Side-chain substitutions in a minibinder against an IrrE N-terminal-like domain

Our target is an IrrE N-terminal-like domain-containing protein from Actinomycetes.

Here is the target sequence: MSSYALTEPSNLSYSAISAYAEKVGEHHGIYSRDGVADIHSLVAKLGGHVMASTSRESLHVREIGDFTINVPATTSPRRDRFTIAHELGHYFLHYLLPKREGEQGYGRGGRNRAETEANVFASSLLMPESKFREQCHRREDAWRAALHFDVSPAAAEVRAQVLRIP

And here is the starting minibinder: MESEIERKIREILKKNGGFTPAAFLEILAALDNNPDKSPATKRLLEKYKRLAKSKGYEIFLSA

Computed backbone of the complex, before any changes:
Amino acid sequence: MSSYALTEPSNLSYSAISAYAEKVGEHHGIYSRDGVADIHSLVAKLGGHVMASTSRESLHVREIGDFTINVPATTSPRRDRFTIAHELGHYFLHYLLPKREGEQGYGRGGRNRAETEANVFASSLLMPESKFREQCHRREDAWRAALHFDVSPAAAEVRAQVLRIP
Amino acid sequence: MESEIERKIREILKKNGGFTPAAFLEILAALDNNPDKSPATKRLLEKYKRLAKSKGYEIFLSA
């Protein structure tokens, strides 16, 4: 169970969330020629900061263009990429989209639609569809995609299933 | 006569209670995923982008 108040979901379709995430990445020019996202550059361009922290808040938004993403102190750079992308999902879907105002905190984890939405956002941002299909023609190749996009094998496997890679 | 994509857009608008930011993002996704890349489809895309700009929804794409 989440140790923090539940975030209200956007209730966008997952297809729209996926497309939105990719447009955000494209708009800010964060992708290499091979589709690898510079997630820290995106945070910086949005006016955010990433902090290693034990804070119960994974994301704290002070206002549009001013937020902090708190990552666990005992993590890895690869894990951090997905964590950061997940919190950006909350920023775009659960702060910007509903036009929230003022300070807002977001907790870690949970099994609810808002968390699923943030995961779909993160997955799509880090693994844009066209580039993922270039790296993964069959499900057994998901490990190659994981290496290419610098995500966990599990994240790449889920992406392959969502995209219906044979 | 209403095209298939126009019908889908009408349904999105109805589900969302009008042209909300969520409706805009759904419409964009529907148009981007439409295999028919005709000039008519492109005009629809530009129409809704202009409408979104007039409503201030462009911020969700540009931050």

Every structure here is computed rather than measured, as is every verdict on whether binding rises, falls or holds.

We begin with the starting design as our reference, and the first trial is A22F. Ala22, in the binder's second helix, only grazes the target's Leu12 and Leu97. The predicted change in binding is a large decrease. The variant cannot be placed on the target with confidence, so we can only infer that a phenyl ring is too bulky here. We keep alanine.

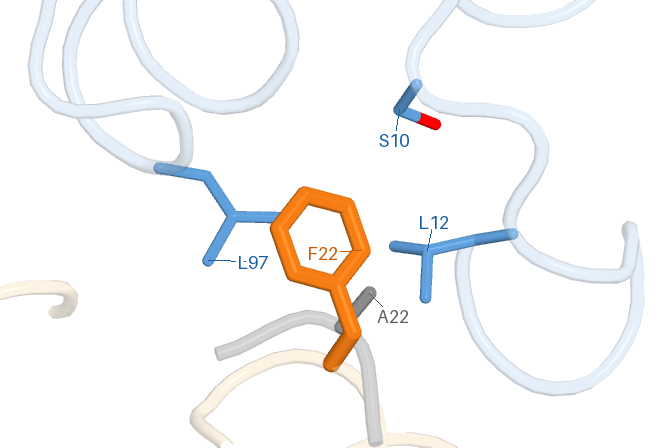
A22F, with the old side chain in gray, the new one in orange, and target residues Ser10, Leu12 and Leu97 in blue. Throughout, dashed lines are the polar contacts of just the one model drawn; a bond that most other predictions lack is treated as absent in the text.

The second trial is S62G. Ser62, in the loop at the binder's C-terminal end, rests against the target's His27. The computed consequence is greatly strengthened binding, and this becomes the reference. Gly62 itself just brushes target His28, Leu46, Phe92 and Leu96. But binder Leu61 gains packing against target Val24 and His27, and binder Ala29 against target Ser15, while binder Asp32 loses its salt bridge to target Lys23. A small, flexible glycine probably lets its neighbor settle closer.

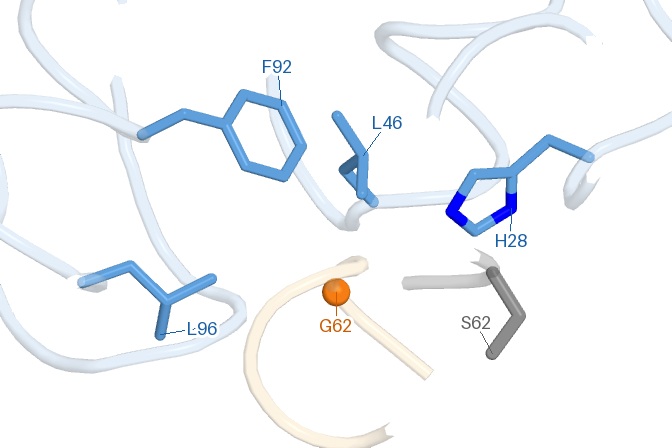
S62G, with the old binder laid onto the new pose, near target His28, Leu46, Phe92 and Leu96.

Next comes A29Y. Ala29, in the binder's second helix, lies against the target's Ser15 and Ala16. If we apply this substitution, binding is expected to go down sharply. No reliable complex emerges. The likely reason is that the two helices approach closely here, leaving room for a methyl group but not a ring. Alanine stays.

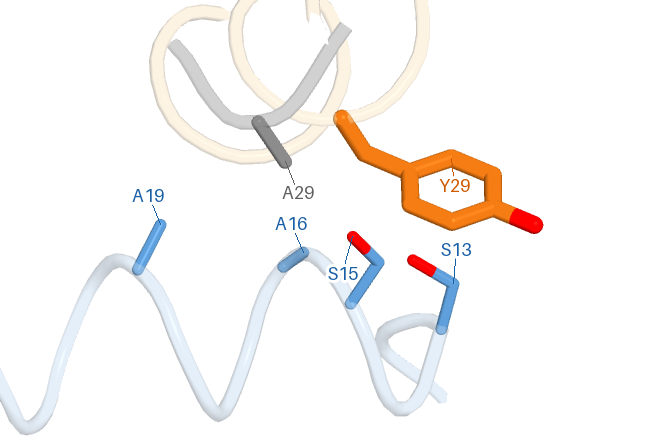
A29Y beside target Ser13, Ser15, Ala16 and Ala19.

The fourth trial, F60Y, takes us to the binder's fourth helix. Phe60 contacts the target's Leu96, Leu97 and Lys99, and its backbone hydrogen-bonds to target Tyr20. The modeled complex suggests that the substitution tightens binding, so we carry it forward. Tyr60 makes the same contacts, which leaves the gain unexplained. Perhaps a hydroxyl suits a partly exposed edge while the ring preserves the packing.

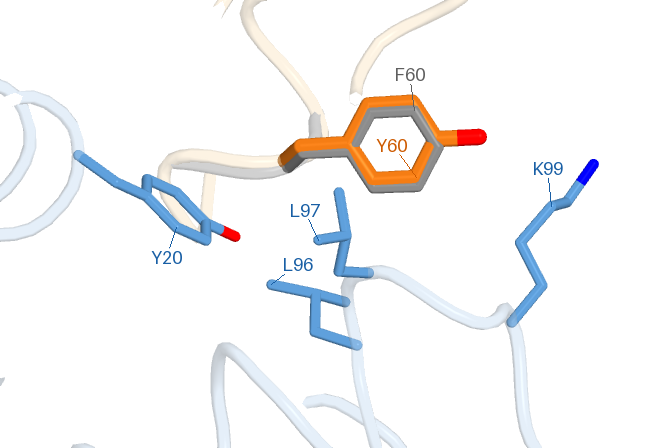
F60Y among target Tyr20, Leu96, Leu97 and Lys99.

Now consider A29F. In our new reference, binder Ala29 still sits against target Ser15 and Ala16. The predicted effect on binding is a steep decrease, and we leave the substitution behind. As with tyrosine, there is no trustworthy bound arrangement. That points to the bulk the two rings share, rather than tyrosine's hydroxyl, as the trouble.

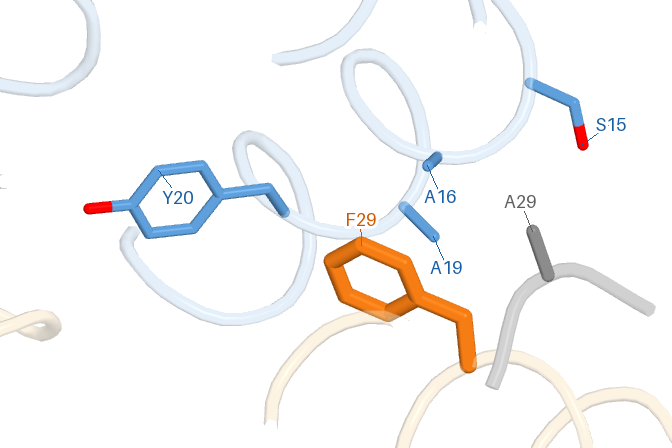
A29F beside target Ser15, Ala16, Ala19 and Tyr20.

The sixth trial is L61H. Leu61, in the binder's fourth helix, nestles against the target's Tyr20, Lys23, Val24 and His27, and its backbone hydrogen-bonds to target His28. The modeled consequence is weakened binding. His61 retains the backbone bond but none of the packing. Binder Tyr60 trades its hydrogen bond to target Tyr20 for packing, and binder Ala29 loses contact with target Ser15. A polar imidazole may be a poor fit for this largely nonpolar surface. We keep leucine.

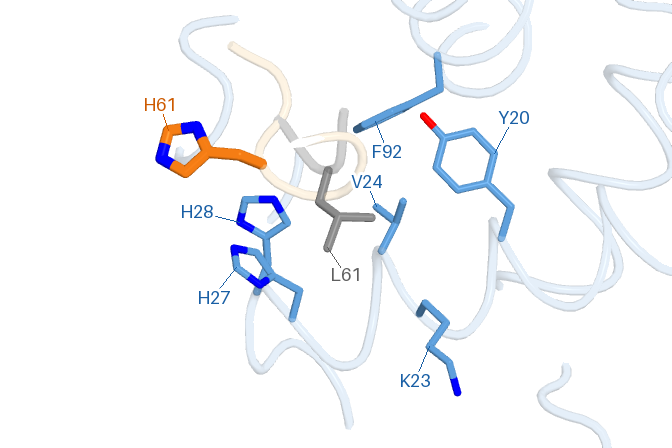
L61H among target Tyr20, Lys23, Val24, His27, His28 and Phe92.

At the same position, L61G removes the side chain that lies along target Tyr20, Lys23, Val24 and His27. If we make this substitution, binding is predicted to stay about flat, so the reference stands. Gly61 only skims target Leu46, Phe92 and Leu96, but the interface rearranges. Binder Ile59 packs against target Tyr20 and takes over the backbone hydrogen bond from binder Tyr60, and binder Asp32 regains its salt bridge to target Lys23. These contacts may offset the missing leucine.

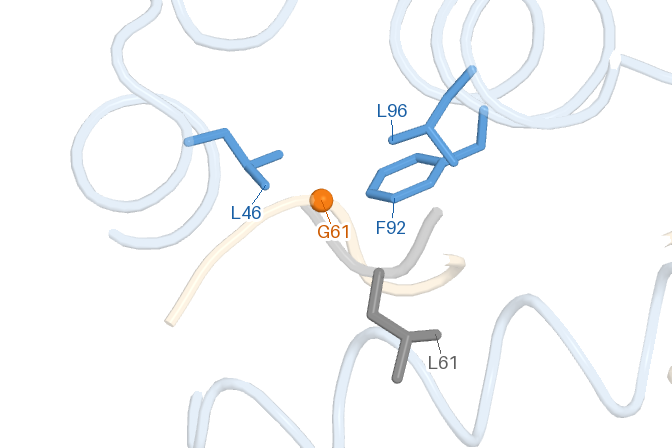
L61G, with the old binder laid onto the new pose, near target Leu46, Phe92 and Leu96.

The eighth trial is E26L, in the binder's second helix. Glu26 touches the target's Leu12, Ser13 and Ala16, and hydrogen-bonds to both the backbone and the side chain of that serine. The modeling suggests much looser binding than the reference. It offers no dependable placement, but leucine's side chain cannot form either hydrogen bond, so we have probably removed a polar anchor. Glutamate stays.

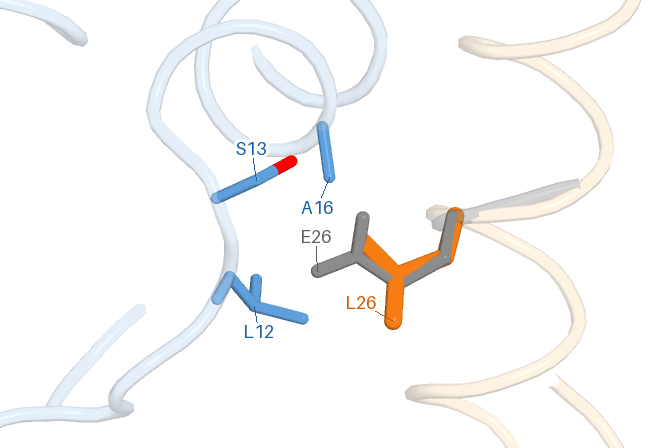
E26L, with the variant laid onto the earlier design's pose, beside target Leu12, Ser13 and Ala16.

With L61F we return to binder Leu61 and its contacts with target Tyr20, Lys23, Val24 and His27. The predicted change in binding is an increase, and this is our new reference. Phe61 keeps the backbone bond to target His28 and all the packing except that with Val24, so the contacts alone don't explain the gain. A broad nonpolar ring may cover this surface better than leucine or polar histidine, whereas glycine seems to get by through rearrangement.

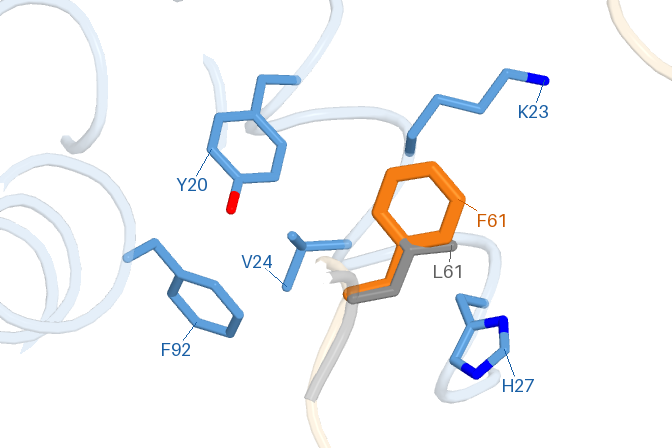
L61F among target Tyr20, Lys23, Val24, His27 and Phe92.

The tenth trial, E26D, shortens binder Glu26, which hydrogen-bonds to target Ser13 and leans on target Ala16. The computed consequence is severely weakened binding, and we keep glutamate. Again the complex is too uncertain to read. Since aspartate retains the charge, I infer that the site needs both a hydrogen-bond acceptor, which leucine lacks, and enough reach, which aspartate lacks.

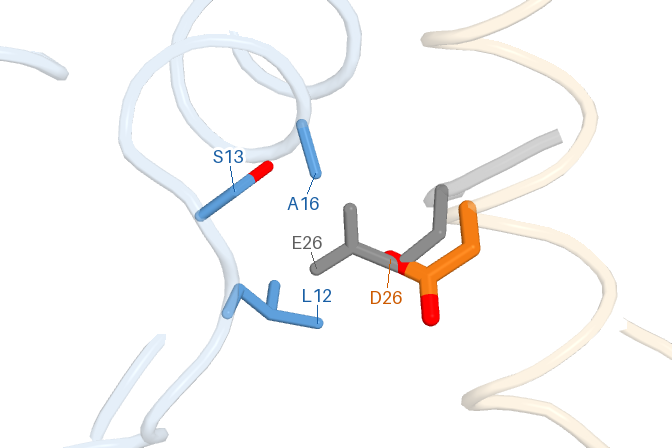
E26D beside target Leu12, Ser13 and Ala16.

Next, G62S puts serine back in the binder's tail, where Gly62 lightly touches target His27, His28, Leu46, Phe92 and Leu96. If we apply it, binding is expected to go down. Yet Ser62 packs against target His27 and makes a backbone hydrogen bond to His28, while binder Leu25, Asp32 and Ala63 gain contacts with target Leu12, Lys23 and Leu96, respectively. So added contacts need not mean a better design. Glycine may allow a backbone shape that is strained with serine, and we retain it.

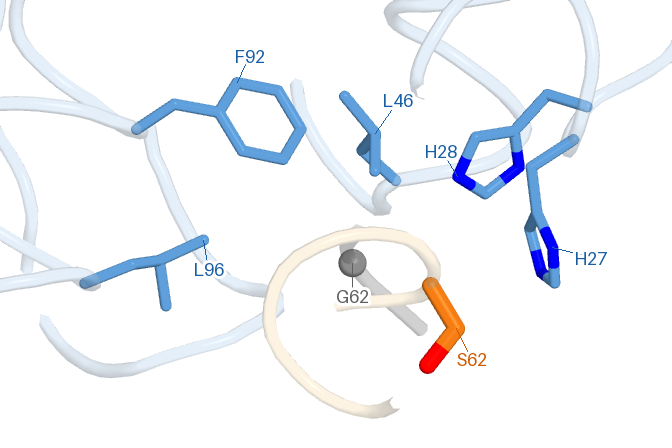
G62S near target His27, His28, Leu46, Phe92 and Leu96.

The twelfth trial is K49E. Lys49, in the binder's third helix, sits close to the target's Lys23. The modeled complex suggests tighter binding than the reference, and we adopt the substitution. Glu49 forms a salt bridge with that lysine. The likely explanation is electrostatic: a repulsion between positive charges becomes an attraction.

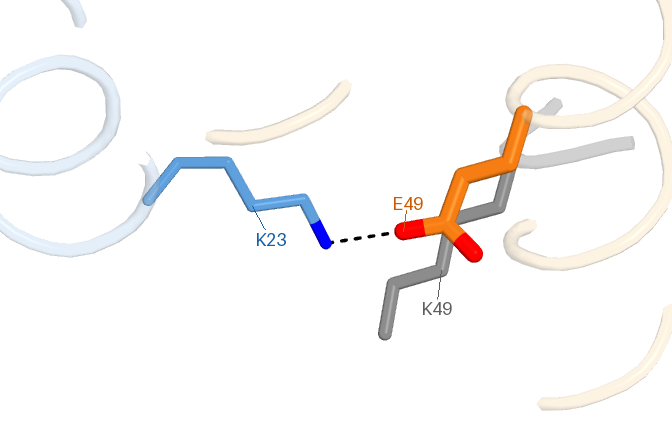
K49E beside target Lys23.

Now take L25K. Leu25, in the binder's second helix, presses against the target's Tyr20 and Leu97. The predicted effect is a large decrease in binding, with no convincing docked structure. Lysine would bring a charge into a hydrophobic contact, and stripping water from that charge is probably too costly. Leucine stays.

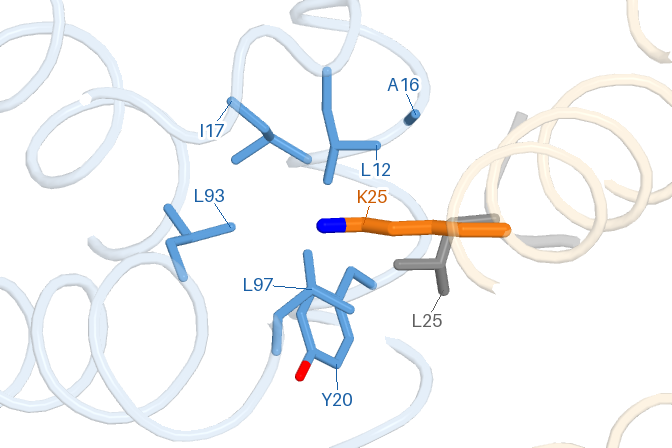
L25K, with the variant laid onto the earlier design's pose, among target Leu12, Ala16, Ile17, Tyr20, Leu93 and Leu97.

The fourteenth trial is P21Y. Pro21, also in the binder's second helix, makes only glancing contact with target Leu97. The computed consequence is greatly weakened binding, so we keep proline. Tyr21 does pack against Leu97, and the contacts don't account for the loss. Possibly the large ring is awkward to accommodate at this edge.

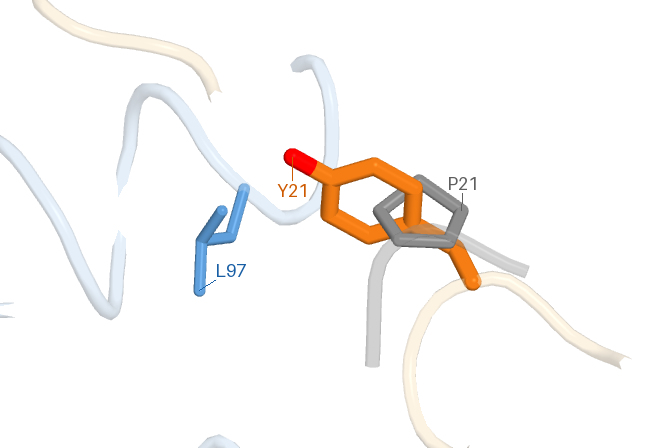
P21Y beside target Leu97.

P21A replaces the same binder proline, at the fringe of target Leu97. If we make this substitution, predicted binding stays roughly level. Ala21 touches Leu97 just as lightly, which suggests that small size matters more here than proline's rigid ring. The reference is unchanged.

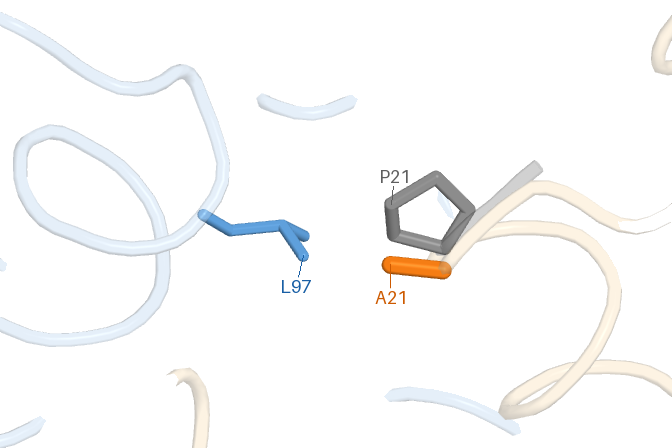
P21A beside target Leu97.

The sixteenth trial is A29M, where binder Ala29 meets target Ser15 and Ala16. The modeling suggests that this loosens binding greatly, and alanine stays. No credible complex results. Methionine is flexible, yet it fares like the two aromatic rings, so the limit is probably space itself.

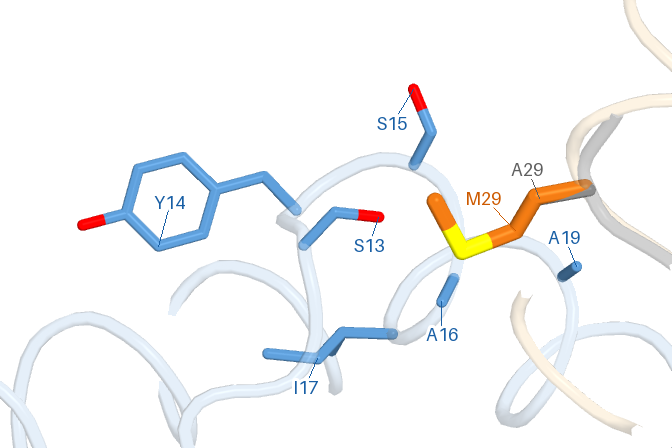
A29M, with the variant laid onto the earlier design's pose, near target Ser13, Tyr14, Ser15, Ala16, Ile17 and Ala19.

Our best design therefore carries K49E+F60Y+L61F+S62G. It is predicted to bind far better than the start, and its interface is modeled with confidence.

Here is its sequence: MESEIERKIREILKKNGGFTPAAFLEILAALDNNPDKSPATKRLLEKYERLAKSKGYEIYFGA

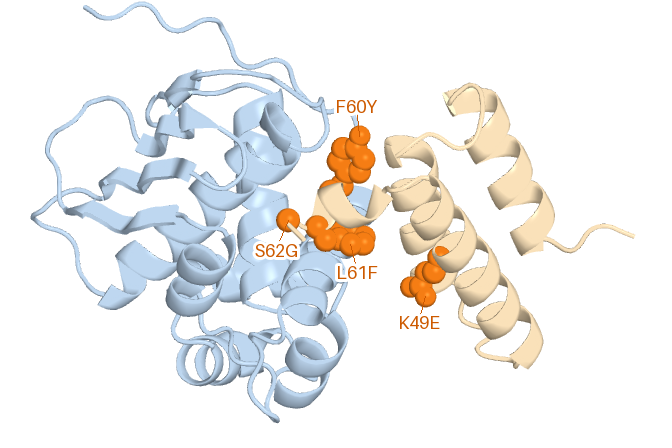
The whole final complex, with the target in pale blue, the binder in pale orange, and side chains that differ from the start as orange spheres.

So what does this target want from a binder? On the binder's second helix, the predictions favor hydrophobic Leu25 against target Tyr20 and Leu97, Glu26 with the reach to hydrogen-bond to target Ser13, and tiny Ala29 against target Ser15 and Ala16. On the third helix, they favor a negative charge at position 49, facing target Lys23. Toward the C-terminus they favor two aromatic residues, Tyr60 on target Leu96, Leu97 and Lys99, and Phe61 on target Tyr20, Lys23 and His27. Their backbones hydrogen-bond to target Tyr20 and His28, respectively, and a flexible Gly62 follows.

The same predictions advise against bulky side chains at binder positions 21, 22 and 29, a positive charge at 25 or 49, a shorter or nonpolar residue at 26, histidine at 61, and serine at 62.